# Designing a minibinder against a DUF4143 domain-containing protein

The target was the DUF4143 domain-containing protein from *Sandaracinus amylolyticus*.

Target sequence: MRLWRGRVAVTAERVTTALRSRAFLAANEHELHEGIESALRYDGVEFEREVRLDARSRVDFLTDDGVAIEVKVDGAVGEVARQLERYARSPRVTSVVLVTTRARHLTLRSFATMADKPLAVVWLGGVA

Starting binder sequence: QKKPFRWSEKGEKINVKFLKLMISFEKLLDSMYELVEELKDKKLQKIVEALDKEISKFEKKFDKFMDIVEKKEKEEEEEEEQ

All structures and binding outcomes described here were predicted by computation, and none was measured.

## Helix contacts near target Glu79 and Thr107

The first variant carried asparagine in place of Glu59, on binder helix 2, and the prediction was a gain in affinity. Glutamate had formed a salt bridge with target Arg82 but lay near the like-charged target Glu79. Asparagine gave up the bridge and hydrogen-bonded to Glu79, as binder Ser56 now did. Relief of repulsion may have outweighed the lost bridge in this setting. The variant became the current lead.

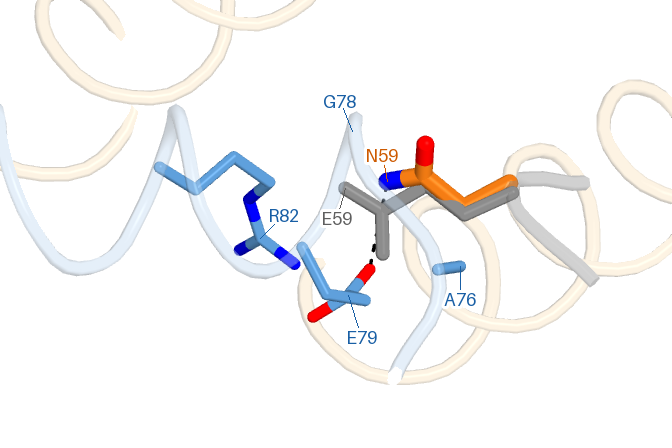
Asparagine (orange) in place of binder Glu59 (gray), with target Gly78, Glu79 and Arg82 (blue). The close-ups each come from a single predicted structure, whose polar contacts are dashed; a bond that most other predictions lack is treated as absent in the text.

Tyrosine in place of Leu19, with tryptophans in place of Asp63 and Glu70, weakened predicted binding greatly. In the lead, Leu19 on helix 1 lay against target Val77, Thr107, Leu108 and Phe111, while both helix 2 acids paired with target Arg104. The variant could not be placed reliably on the target, so its contacts were unknown. Added bulk and lost charge pairing were both plausible causes.

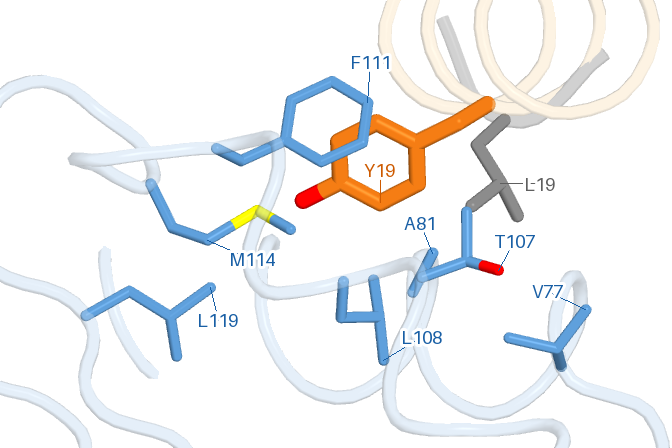
Tyrosine in place of binder Leu19, superimposed on the lead's pose near target Val77, Thr107, Leu108 and Phe111.

Arginine in place of Lys27, lysine in place of Ile47, leucine in place of Asn59 and phenylalanine in place of Met66 together lowered computed affinity sharply. Arg27 gained a salt bridge to target Glu85, Leu59 lost the hydrogen bond to target Glu79, and position 66 still only grazed target Arg104. These shifts hardly explained so large a loss. Position 47 had no stable target contact, but a charge there may have disturbed the binder's own packing.

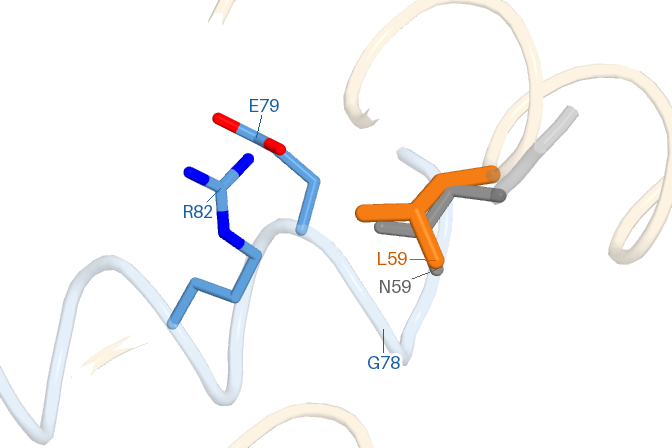
Leucine in place of binder Asn59, with target Gly78, Glu79 and Arg82.

With only tyrosine in place of Leu19, the binder was predicted to bind worse. Tyrosine kept leucine's partners and also reached target Gly78, but binder Asn15 lost its packing and hydrogen bond with target Thr107. The larger, hydroxyl-bearing ring probably fitted this mostly nonpolar patch less well.

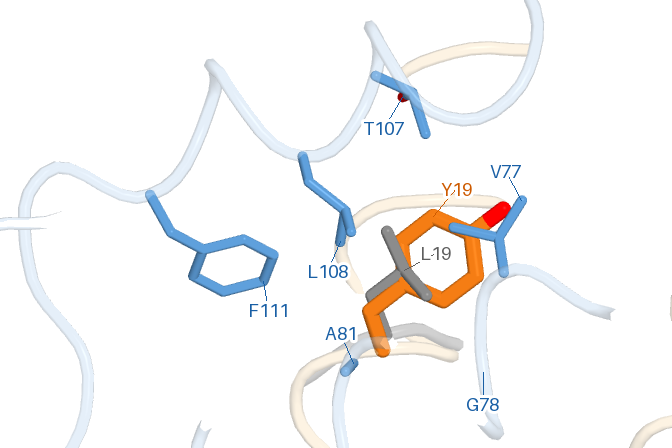
Tyrosine in place of binder Leu19, with target Val77, Gly78, Thr107 and Phe111.

The combination of phenylalanine in place of Trp7, glutamine in place of Phe18, alanine in place of Met22 and glutamine in place of Glu77 enhanced predicted affinity. Phe7 still rested on target Arg104, Gln18 was peripheral, and Gln77 made no lasting contact. Ala22 kept target Gly78 but no longer reached target Arg82. Binder Asp63 and Asp67 gained salt bridges to target Arg102, suggesting better seating of helix 2, although no single change could be credited. All four were carried forward in the new lead.

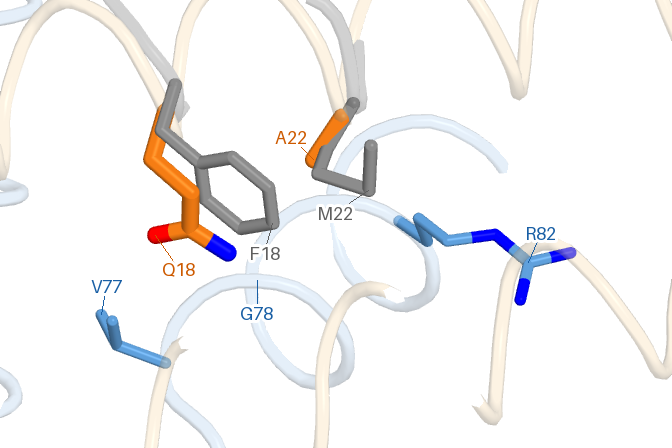
Alanine in place of binder Met22 and glutamine in place of Phe18, with target Val77, Gly78 and Arg82.

The next variant had methionine in place of Ala22, serine in place of Asp30, phenylalanine in place of Met66 and isoleucine in place of Lys72: no real change in predicted binding. Methionine regained target Arg82, while Ser30 exchanged a salt bridge with target Arg89 for a hydrogen bond. Positions 66 and 72 made little or no contact. The changes were either individually minor or offset one another.

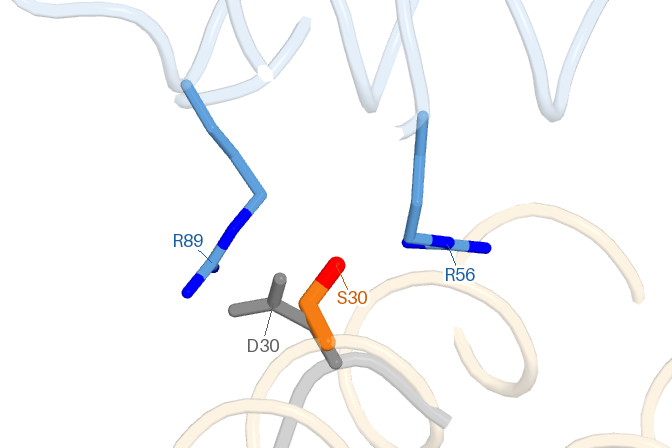
Serine in place of binder Asp30, with target Arg56 and Arg89.

For glutamate in place of Asn59, combined with methionine in place of Ala22, serine in place of Asp30 and phenylalanine in place of Met66, the prediction was no real difference. Glu59 recovered both its bridge to target Arg82 and its closeness to the like charge of target Glu79, and binder Asp63 lost its bridge to target Arg102. Asparagine's earlier advantage thus seemed to depend on the surrounding sequence, and the lead was retained.

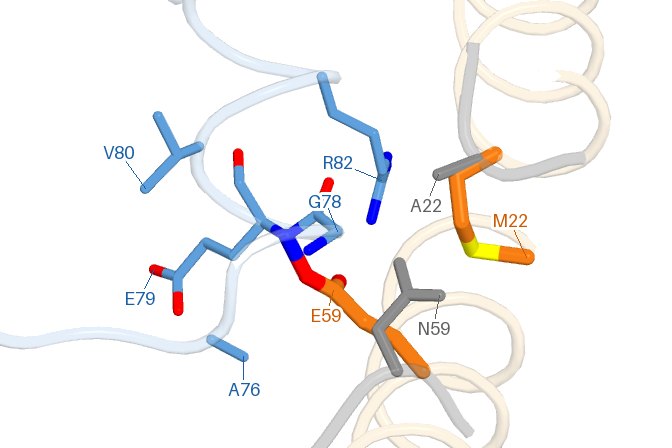
Glutamate in place of binder Asn59 and methionine in place of Ala22, with target Gly78, Glu79 and Arg82.

Methionine in place of Asn15, isoleucine in place of Leu19 and aspartate in place of Glu34, all on helix 1, strengthened predicted binding. Met15 gave up a hydrogen bond to target Thr107 but lay across target Val77, Arg104 and Thr107. Ile19 kept leucine's partners, and binder Val16 now met target Phe111. Asp34 lost a salt bridge to target Arg89. Broader nonpolar coverage was the likeliest explanation, though no change was tested alone. This variant became the current lead.

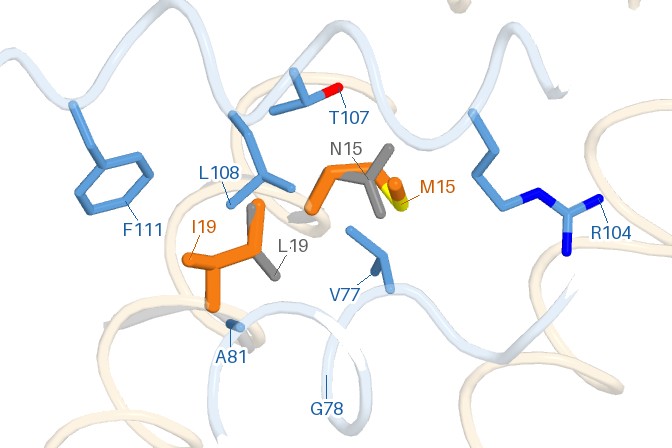
Isoleucine in place of binder Leu19 and methionine in place of Asn15, with target Val77, Arg104, Thr107 and Phe111.

## The binder's N-terminal loop and contacts around target Arg82

Tyrosine in place of Phe5 kept modelled affinity about the same. Either ring only brushed target Ala103, and although binder Pro4 gained contact with that alanine, the added hydroxyl found no evident partner.

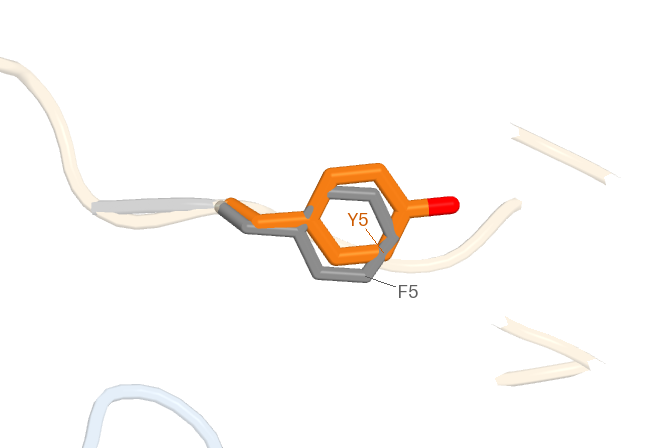
Tyrosine in place of binder Phe5, with no target residue near enough to be drawn.

With aspartate in place of Phe7, phenylalanine in place of Tyr33 and proline in place of Asp52, the binder was expected to bind worse. Asp7 lost a marginal contact with target Arg104, and Phe33 stayed against target Arg56. Pro52 removed salt bridges to target Arg56 and Arg82 and may also have distorted helix 2, making it the main suspect.

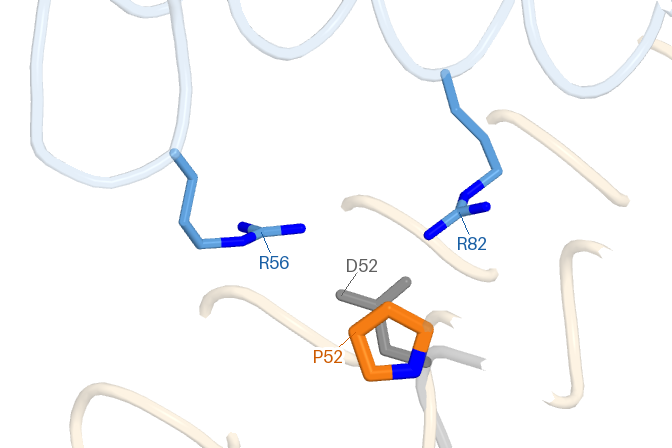
Proline in place of binder Asp52, with target Arg56 and Arg82.

Alanine in place of Asn59 was roughly neutral for predicted affinity. It still sat against target Gly78 and Glu79 without asparagine's hydrogen bond, while binder Ser56 gained one to target Arg82. The bond from position 59 therefore appeared dispensable.

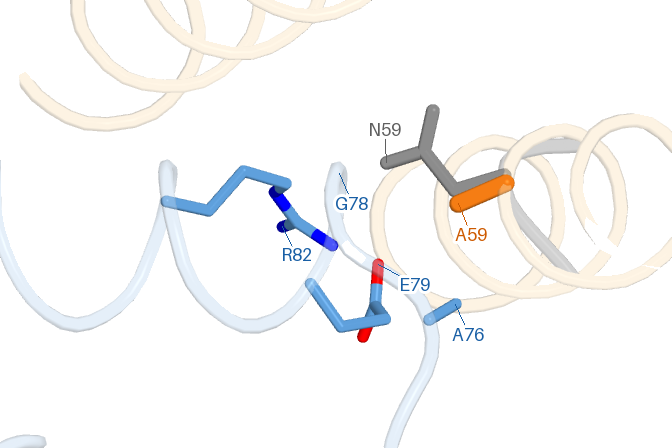
Alanine in place of binder Asn59, with target Gly78, Glu79 and Arg82.

Another variant carried only phenylalanine in place of Tyr33: essentially no change in computed binding. Both rings lay against target Arg56, so the hydroxyl seemed unnecessary. This pointed to Asp7 or Pro52 as the source of the earlier loss.

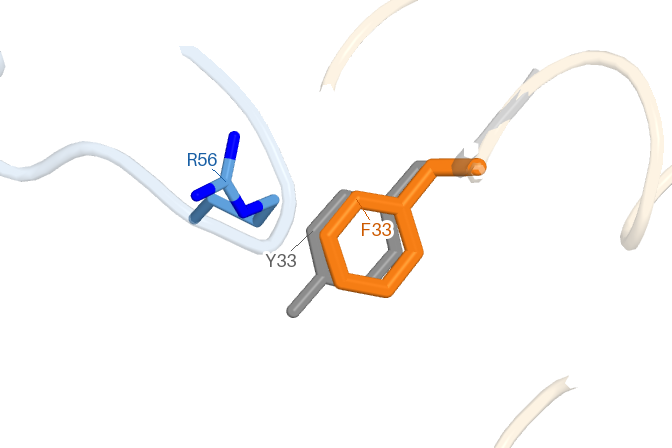
Phenylalanine in place of binder Tyr33, with target Arg56.

For leucine in place of Lys3, phenylalanine in place of Pro4, aspartate in place of Glu26 and alanine in place of Asn59, the prediction was a loss in affinity. Pro4 had nestled against target Leu106 and Trp123, which Phe4 only skimmed, and Leu3 lost a faint contact with Trp123. Asp26 kept the bridges to target Arg56, Arg82 and Arg86 and added Arg89, but both it and binder Lys27 lost contact with target Glu85. Since Ala59 alone had been tolerated, looser packing in the loop or around the shorter acid was probably responsible.

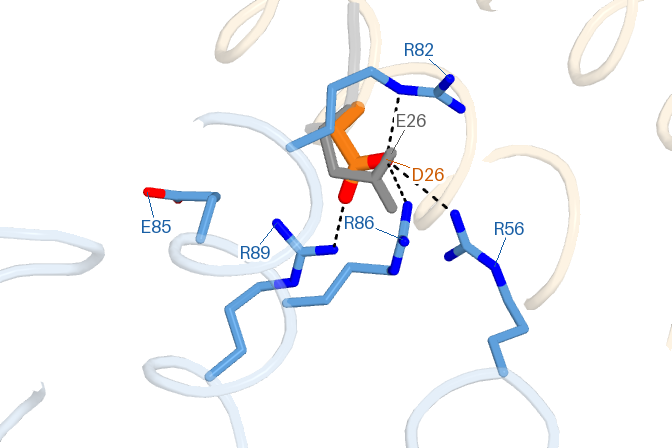
Aspartate in place of binder Glu26, with target Arg56, Arg82, Glu85, Arg86 and Arg89.

## Polar contacts along both helices

Aspartate in place of Glu12 left predicted binding essentially unchanged. The shorter side chain lost the hydrogen bond to target Thr107 and scarcely reached it, suggesting that this bond from helix 1 contributed little.

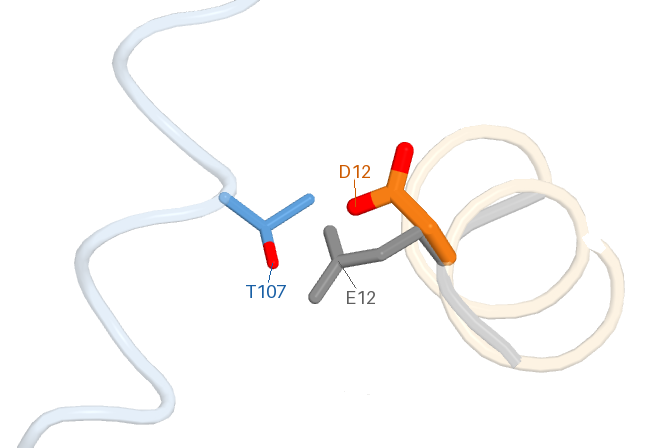
Aspartate in place of binder Glu12, with target Thr107.

Alanine in place of Asp52, valine in place of Met66 and arginine in place of Glu70 lowered computed affinity. Ala52 forfeited the bridges to target Arg56 and Arg82. Target Arg104 lost its bridge from position 70 and its packing with binder positions 66 and 15. New bridges from binder Glu26 and Asp30 apparently did not compensate, though the loss could not be assigned to one change.

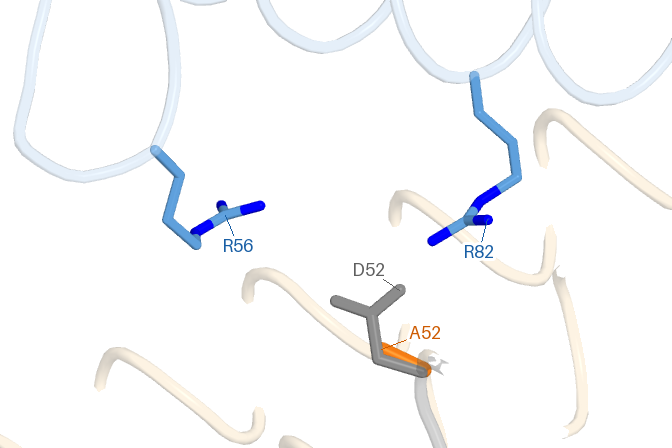
Alanine in place of binder Asp52, with target Arg56 and Arg82.

With arginine in place of Glu26, the binder was predicted to bind worse. The side chain kept its packing partners, but salt bridges to target Arg56, Arg82 and Arg86 gave way to close approaches between positive charges. Binder Asp52 also lost its bridge to Arg56. This single change was the most direct evidence that the arginine cluster favored an acid.

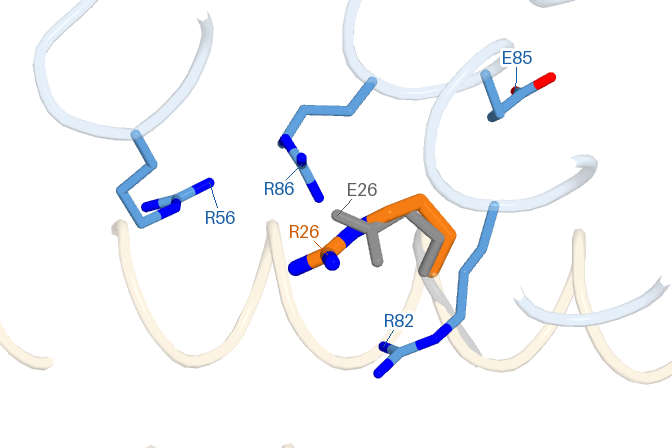
Arginine in place of binder Glu26, with target Arg56, Arg82, Glu85 and Arg86.

The combination of phenylalanine in place of Leu29, arginine in place of Lys60 and valine in place of Glu70 reduced modelled affinity. Positions 29 and 60 remained in only glancing contact with target Arg82 and Ala76, respectively. Val70 could not form the salt bridge to target Arg104, a plausible cause that was not isolated.

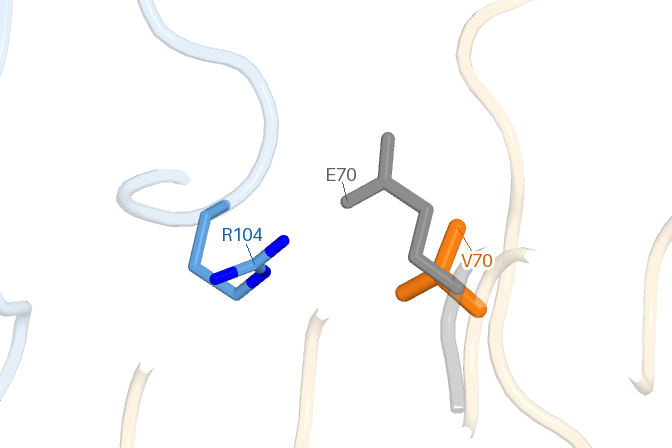
Valine in place of binder Glu70, with target Arg104.

A further variant had leucine in place of Phe5, phenylalanine in place of Tyr33 and proline in place of Asn59: a worse binder by prediction. Positions 5 and 33 kept their contacts. Pro59 lost the hydrogen bond to target Glu79, but so had the tolerated alanine. Elsewhere on helix 2, Ile55, Met66 and Asp67 lost contacts with target Arg82, Arg104 and Arg102, respectively, suggesting that proline had disturbed the helix.

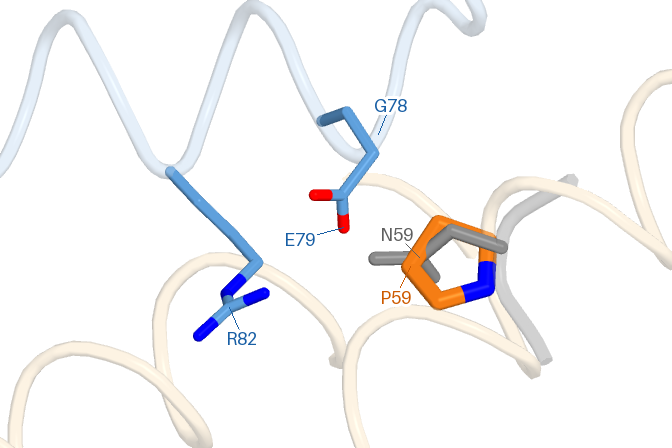
Proline in place of binder Asn59, with target Gly78, Glu79 and Arg82.

## The whole interface

The best design carried Phe7, Met15, Gln18, Ile19, Ala22, Asp34, Asn59 and Gln77, and was predicted to bind far better than the starting design, with a confidently modelled interface.

Final binder sequence: QKKPFRFSEKGEKIMVKQIKLAISFEKLLDSMYDLVEELKDKKLQKIVEALDKEISKFNKKFDKFMDIVEKKEKEEQEEEEQ

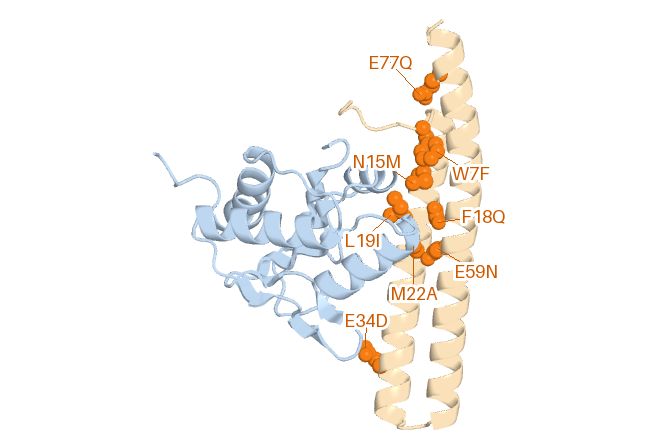
The final complex, with the target in pale blue, the binder in pale orange and side chains that differ from the start as orange spheres.

The predictions favored acids facing both of the target's arginine-rich regions. Binder Glu26, Asp30 and Asp52 met the cluster of target Arg56, Arg82, Arg86 and Arg89, while binder Asp63, Asp67 and Glu70 met the pair of target Arg102 and Arg104. Support was clearest for Glu26. For Asp52, Asp63 and Glu70 it came only from combined changes, and serine was tolerated at position 30 in the combinations tried.

The predictions also favored aliphatic side chains over target Val77, Thr107, Leu108 and Phe111, supplied by binder Met15, Val16, Ile19 and Ile23. Binder Pro4 added packing against target Leu106 and Trp123. A compact neutral residue, asparagine or alanine, suited binder position 59, although glutamate was tolerated in one setting, and conservative changes at positions 5, 12 and 33 mattered little. The predictions argued against tyrosine at binder position 19 and arginine at 26 and, less directly, against proline within helix 2, lysine at 47 and removal of the acids at 52 and 70.